Interviewer: One valine sits in a loop of our target, while the rest of the site is helical. The target is a co-chaperone HscB C-terminal oligomerisation domain-containing protein from flowering plants, and the binder is a nanobody, numbered sequentially.

Target: MQLEGAHVDEEQTVSDPELLAEIMEIREAVEEVANPPALQQIQFQVKGSLDHWSKSFENAFKKRKFKEAITSIQRMTYYSRINEEIMRKL

Starting nanobody: QVQLVESGGGLVQPRGSLRLSCAASGFTFRYYKISWYRQAPGKEREMVSTILRSGISYNYSDSVKGRFTISRDNAKNTVYLHMNSLKPEDTAVYYCNAKRGSDSPWGQGTQVTVSS

Co-folded model of the target and the binder:
């Protein structure tokens, strides 16, 4: 019935609805775009996100902030899959 | 009810800069893909660039790539077009368009004129 803080906190770090909607929109854009220059423009930014979350992971892990480290890996996984989709179309 | 208003156009000298704004009211920009288009006299409207809700931008035409940047500020319900190194061929009416599914409102446009 009601969402509890602890459960919601754990599910929010894994299943952020806003993030998932953003990821789906990027994947839709990759699917719709036919020309390589536009795909490469998306790819450049997706790779930037991968780098950002990789650095976030390293920092969180060094500081023993394991919730942040898990979040970073999950974010990297989303962007890595998008990059694989782009590579398949290029 | 749903409105897009472009602003920031004007007369500018070659190699100058302008920042165009597209402000939304009656809806939340954060759920929309936003595109800038332009239409020069006697020409068909052409896409300038697109920005996703995530902030990823693409579809920069070759004529503007490297000179124009689209950005968004969802907290202000506003999208910007940052135009640098302006050329006379950039002279046009600039329009913003927001798209979510079949909902695709347009603004009325703002004139940019780059003098020779």
């Amino acid at each position: 019935m009601q969402l509890e803080g602890a459960h919601v906190d754990e599910e929010q770090t894994v299943s952020d609805p806003e993030l998932l909607a953003e990821i789906m929109e990027i994947r839709e854009a990759v699917e719709e775009v036919a020309n390589p220059p536009a795909l490469q423009q998306i790819q450049f930014q997706v790779k930037g996100s991968l780098d950002h979350w990789s650095k976030s992971f390293e920092n969180a892990f060094k500081k023993r902030k394991f919730k942040e480290a898990i979040t970073s890996i999950q974010r990297m996984t989303y962007y890595s899959r998008i990059n694989e989709e782009i590579m398949r179309k290029l | 009810q749903v409105q897009l208003v472009e602003s920031g156009g004007g007369l500018v000298q070659p190699r100058g800069s302008l920042r165009l704004s597209c402000a939304a009211s009656g809806f939340t920009f954060r759920y929309y893909k936003i595109s800038w288009y332009r239409q020069a006299p006697g020409k068909e409207r052409e896409m300038v660039s697109t920005i996703l809700r995530s902030g990823i931008s693409y579809n920069y035409s070759d004529s503007v790539k490297g000179r124009f940047t689209i950005s968004r500020d969802n907290a202000k319900n506003t999208v910007y077009l940052h135009m640098n190194s302006l050329k006379p061929e950039d002279t046009a009416v600039y329009y913003c368009n927001a798209k979510r599914g079949s909902d695709s409102p347009w603004g009325q446009g703002t004139q940019v004129t780059v003098s020779s």

How do they meet?

Designer: All structures and outcomes here are computed, not measured. The nanobody's CDR2 covers that valine, V33, and the target's hydrophobic I26, A29 and I42. From CDR1, R30 and K33 form salt bridges with target E18 and E32. Each design changes the parent, the best nanobody so far.

Interviewer: Take S57G/Y58E, in CDR2. S57 makes a backbone hydrogen bond to target Q45, and Y58 rests on target A29, V33 and I42.

Designer: The pair is predicted to be very harmful. No reliable pose emerges, perhaps because glutamate puts a charge on a hydrophobic patch.

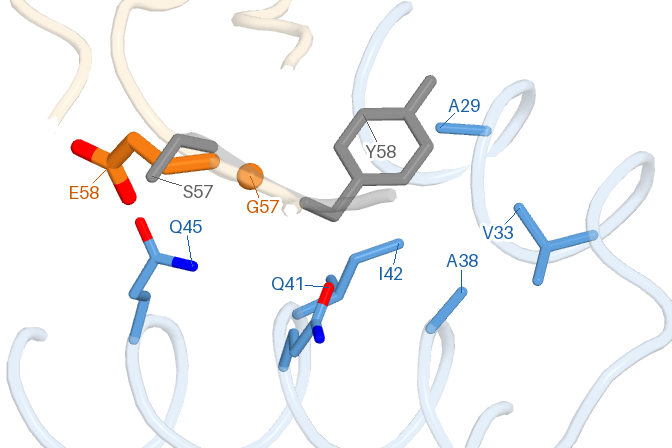
S57G/Y58E overlaid on the parent's pose near target V33, I42 and Q45, with old side chains gray, new ones orange and target residues blue. These views use one predicted model apiece and draw its polar contacts as dashes; the text goes by what most predictions agree on, which may be fewer bonds.

Interviewer: And R53K/S54Y? R53 lies against target A21, E22 and E25, with a backbone hydrogen bond to E25. S54 touches target E22 and I26.

Designer: This is predicted to diminish binding. K53 keeps only E25, Y54 takes up A21, E22 and E25, and binder L52 loses target I26. The bulky tyrosine may displace its neighbours.

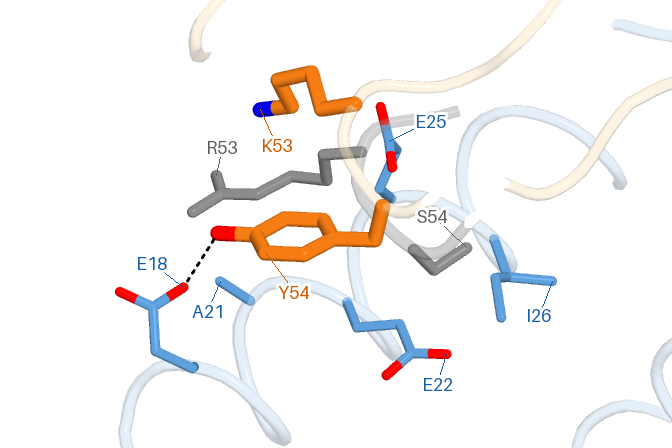
R53K/S54Y beside target A21, E22, E25 and I26.

Interviewer: R53Y/S57E replaces that arginine and the serine bonded to target Q45.

Designer: It is predicted to diminish binding greatly. Both backbone bonds survive, but Y53 lacks the arginine's packing. Making the loop more negative probably suits this acidic target poorly.

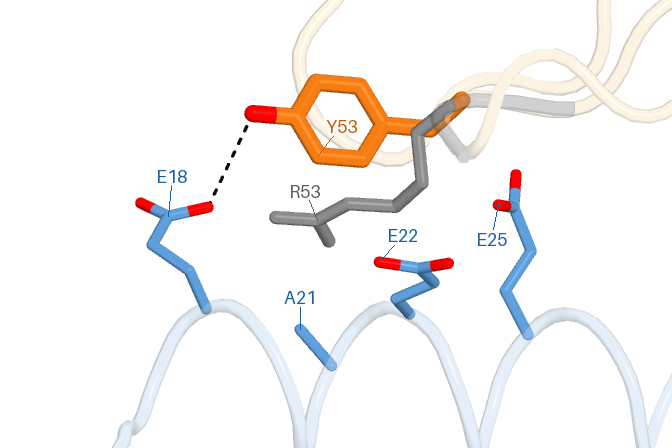
R53Y near target E22 and E25.

Interviewer: What about R53I/N59L? Besides R53's hold on the acidic helix, N59 has a backbone bond to target Q41.

Designer: The prediction is very harmful, with no dependable placement. Isoleucine cannot complement the glutamates, though leucine may share the blame.

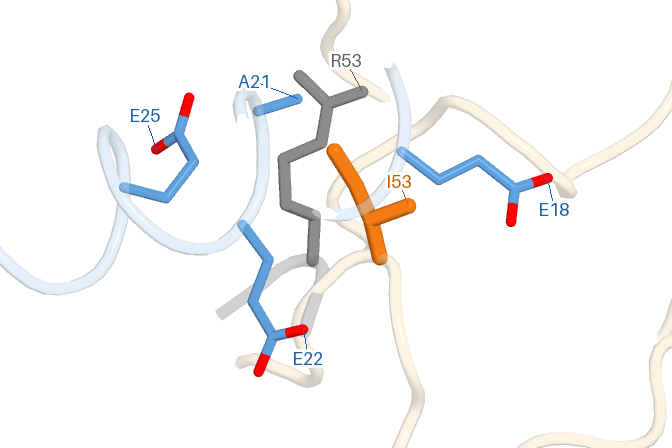
R53I near target E22 and E25.

Interviewer: L52R/R53Y changes that arginine along with the leucine touching target E25, I26 and A29.

Designer: Predicted binding falls sharply, and the pose is uncertain. A charge at 52 may disrupt the hydrophobic contact.

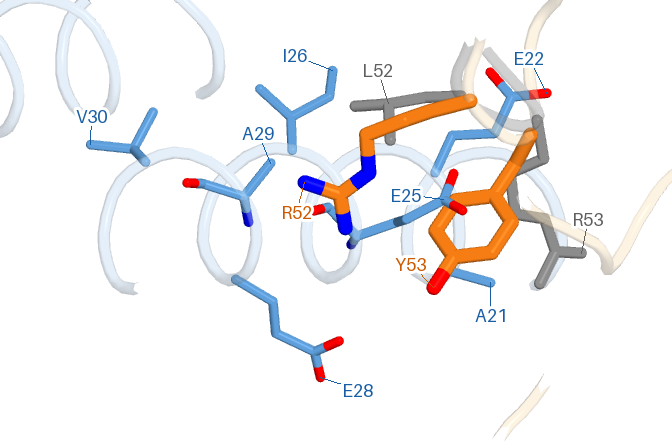
L52R/R53Y on the parent's pose, by target E25, I26 and A29.

Interviewer: In R30F/S54T, the old residues pair with target E18 and touch target E22 and I26, respectively.

Designer: That is predicted to be very harmful, leaving no trustworthy complex. Phenylalanine cannot form the salt bridge, and threonine's branch might crowd the helix.

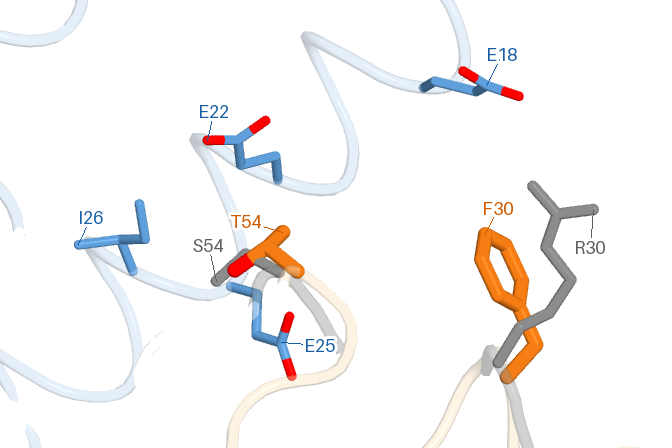
R30F/S54T near target E18, E22 and I26.

Interviewer: How about N59G/D103I? N59 bonds to target Q41, while D103, in CDR3, has no steady contact.

Designer: It is predicted to boost binding and becomes the parent. G59 keeps the backbone bond, and I103 makes no lasting contact either. Removing an acid might help near an acidic target, but the contacts don't show which substitution matters.

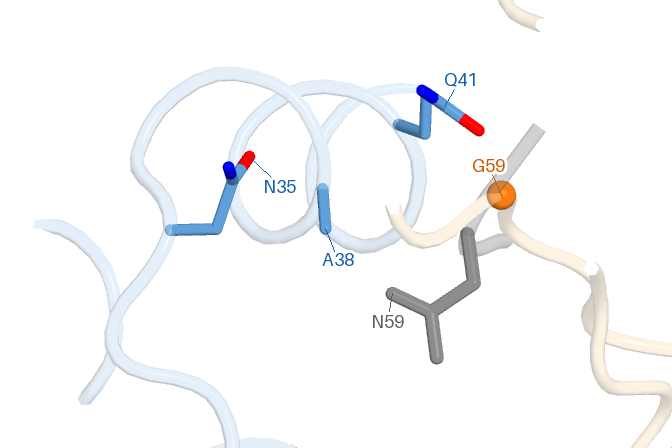
N59G beside target A38 and Q41.

Interviewer: Now S54N/G59S. In this parent, S54 touches target E22 and G59 bonds to target Q41.

Designer: Together they are predicted to be very harmful, and no clear pose forms. Both side chains grow, so space may be tight.

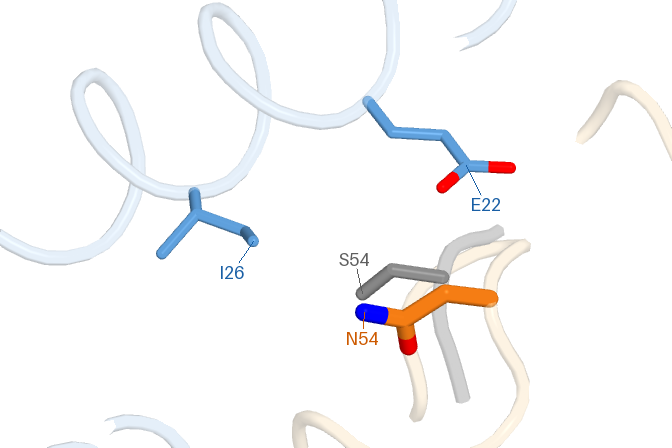
S54N on the parent's pose, near target E22 and I26.

Interviewer: And I56Y/Y58R? Binder I56 meets target I26, I42 and Q45. Y58 now spans target A29, V33, A38, Q41 and I42.

Designer: This is predicted to diminish binding severely, without a credible pose. Extra bulk at 56 and charge at 58 could each spoil the hydrophobic fit.

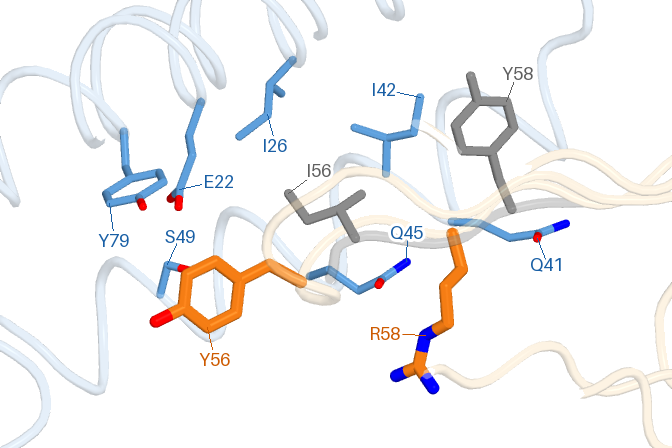
I56Y/Y58R on the parent's pose, near target I26, I42 and Q45.

Interviewer: I56L/Y58L puts leucine at both positions over target I42.

Designer: It too is predicted to be very harmful, with the placement unresolved. Hydrophobicity alone seems insufficient: leucine branches differently from isoleucine and lacks tyrosine's broad ring.

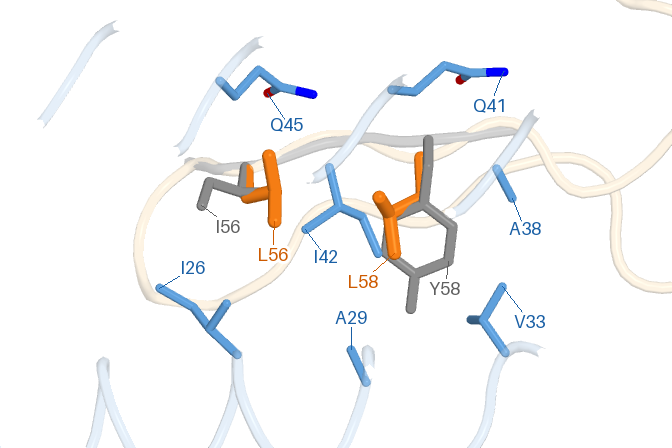
I56L/Y58L on the parent's pose, by target I26, V33 and I42.

Interviewer: L52P/I56T replaces two residues that share target I26.

Designer: Binding is expected to drop steeply, and no convincing complex appears. Proline may distort the loop, while threonine brings a hydroxyl onto a greasy surface.

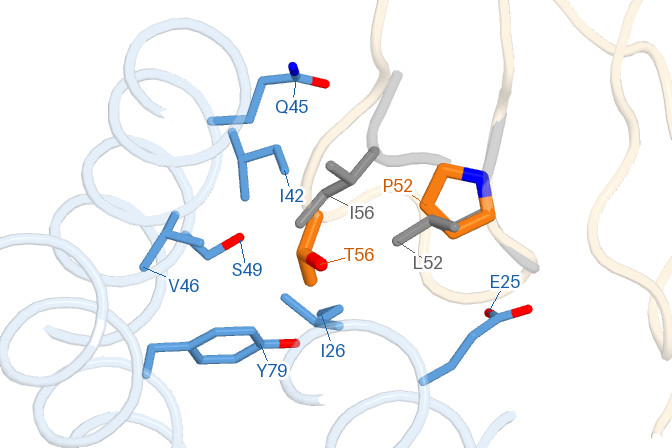
L52P/I56T on the parent's pose, near target I26 and I42.

Interviewer: R30G/I56L involves the bridge to target E18 and the packing on target I26, I42 and Q45.

Designer: It is predicted to be very harmful, again with no settled pose. Glycine forfeits the bridge, so this cannot tell us whether leucine alone is tolerated.

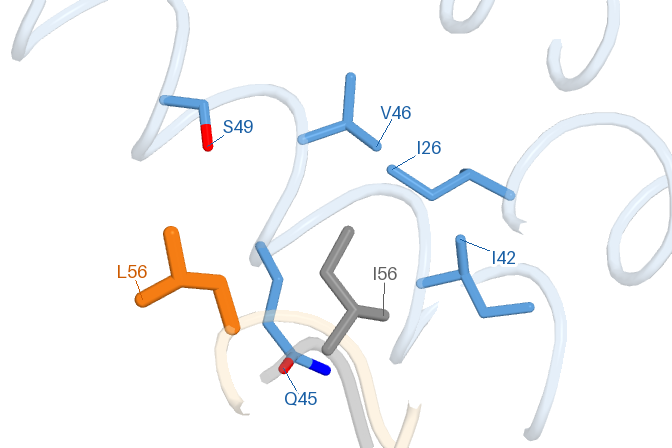
I56L on the parent's pose, by target I26, I42 and Q45.

Interviewer: What of S57A/Y58R, at the backbone bond to target Q45 and the ring over target V33?

Designer: The pair is predicted to diminish binding greatly, and the docking is unreliable. Alanine could still make a backbone bond, so I suspect the lost ring.

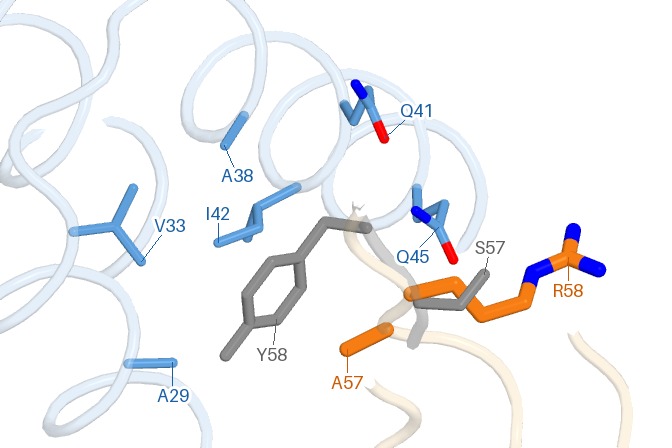
S57A/Y58R on the parent's pose, near target V33, I42 and Q45.

Interviewer: Consider Y31K/S57K. Y31, in CDR1, only grazes target E18, and S57 bonds to target Q45.

Designer: This is predicted to be helpful and becomes the parent, retaining N59G/D103I. Both lysines keep the old contacts, and binder framework residue Y60 gains packing on target A38. Added positive charge plausibly suits the acidic target, though neither lysine has a salt bridge of its own.

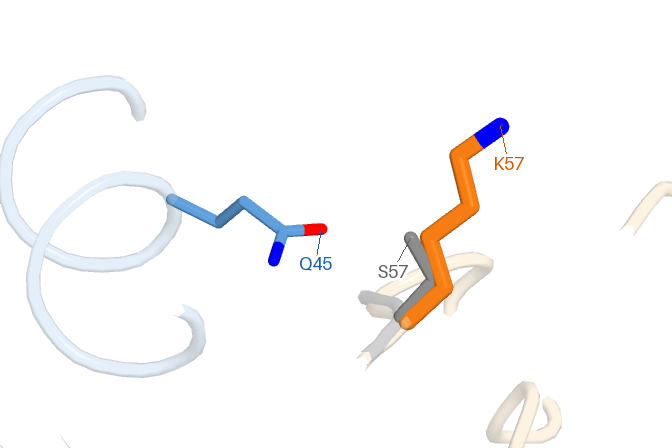
S57K beside target Q45.

Interviewer: And R30Y/L52Q? R30 pairs with target E18, and L52 covers target E25, I26 and A29.

Designer: It is predicted to be very harmful, yielding no firm pose. Losing a charge pair and making a hydrophobic contact polar could both contribute.

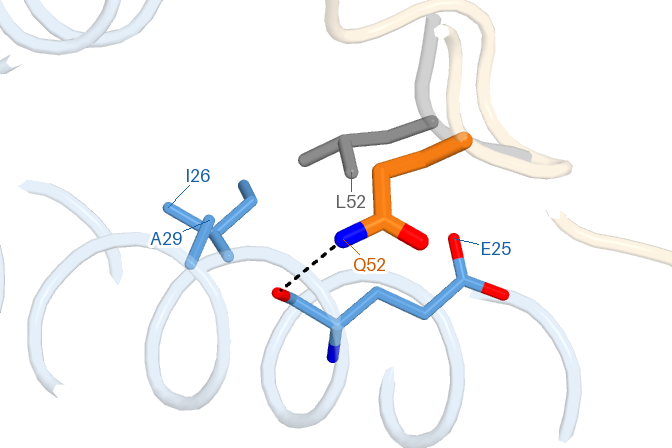
L52Q near target E25, I26 and A29.

Interviewer: R30Y/R53Q replaces two arginines that both bridge to target E18 in this parent. R53 also holds target A21, E22 and E25.

Designer: Predicted binding is much weaker. Y30 has no steady contact, and Q53 only packs against and hydrogen-bonds to E25. With both bridges gone, the acidic helix probably loses its anchor.

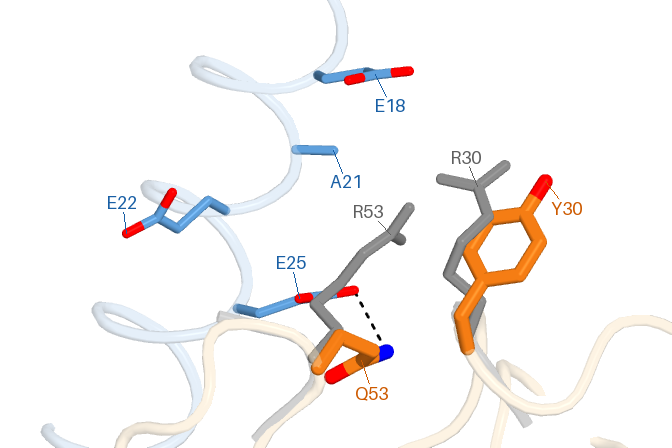
R30Y/R53Q near target E18, E22 and E25.

Interviewer: R53I/Y58L changes the arginine on that helix and the tyrosine over target V33 and I42.

Designer: This is predicted to diminish binding greatly. The pose shifts: I53 holds only target E22, and L58 meets target I26, A29 and I42. Binder I56 loses target I42, and Y60 loses target A38. The shorter side chains apparently cannot hold the original alignment.

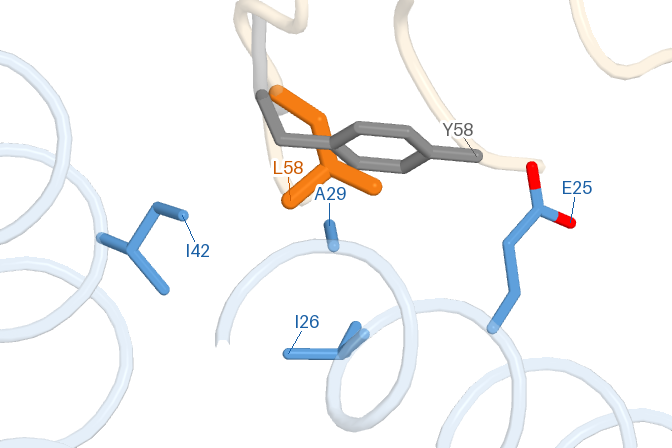
Y58L near target I26, A29 and I42, with the old binder laid onto the new pose.

Interviewer: What about L52D/R53L, where both old residues touch target E25 and R53 bridges to E18?

Designer: It is predicted to be very harmful, and no pose is persuasive. Adding an acid and removing a base beside glutamates likely causes repulsion.

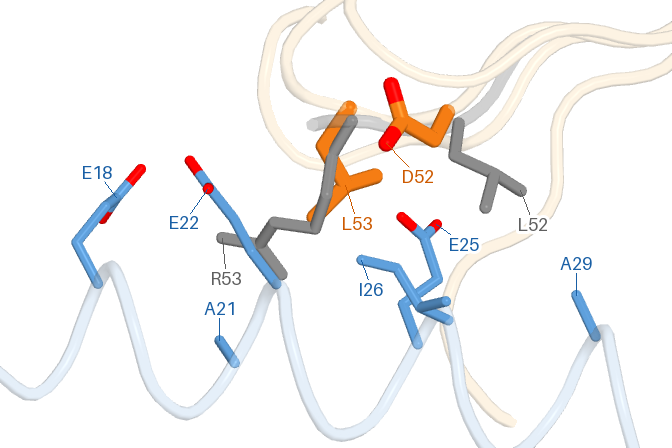
L52D/R53L on the parent's pose, by target E18, E25 and I26.

Interviewer: And I56V/Y58H? I56 touches target I26, I42 and Q45, while Y58 stretches from target A29 to I42.

Designer: The pair is predicted to diminish binding sharply. V56 loses Q45, and H58 keeps only I42. Binder L52 also loses target A29, and Y60 loses target A38. The smaller residues seem to leave the patch underfilled.

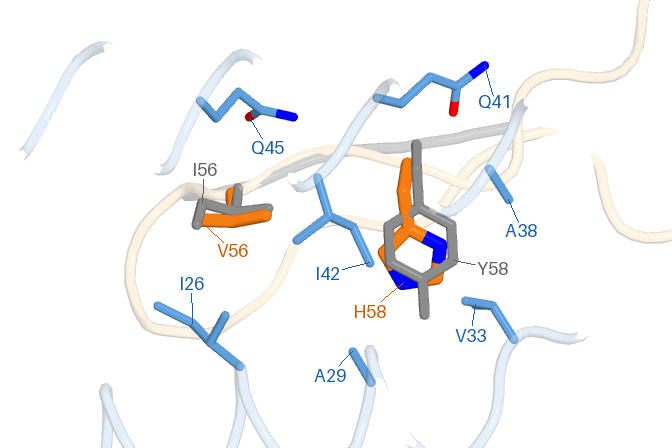
I56V/Y58H near target I26, V33, I42 and Q45.

Interviewer: Which design is best overall?

Designer: Y31K/S57K/N59G/D103I, which is predicted to bind far better than the start and has a confidently modelled interface.

Final nanobody: QVQLVESGGGLVQPRGSLRLSCAASGFTFRKYKISWYRQAPGKEREMVSTILRSGIKYGYSDSVKGRFTISRDNAKNTVYLHMNSLKPEDTAVYYCNAKRGSISPWGQGTQVTVSS

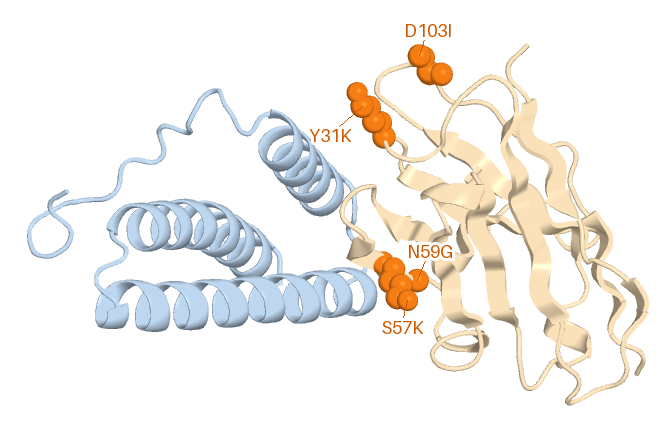
The final complex, with the target pale blue, the binder pale orange and side chains that differ from the start as orange spheres.

Interviewer: So what does this target want?

Designer: The predictions favor positive charge facing its glutamates: binder R30 and R53 at target E18, and binder K33 at target E32. They favor closely fitted hydrophobic side chains over target I26, A29, V33, A38 and I42, supplied by binder L52, I56, Y58 and Y60. A small serine suits binder position 54. Binder positions 57 and 59 bond to target Q45 and Q41 through the backbone, and accept lysine and glycine.

They disfavor added acids in CDR2, loss of either arginine, and reshaped or polar replacements at 52, 56 and 58, even conservative ones. Because every substitution comes paired with another, these preferences for single positions remain inferences.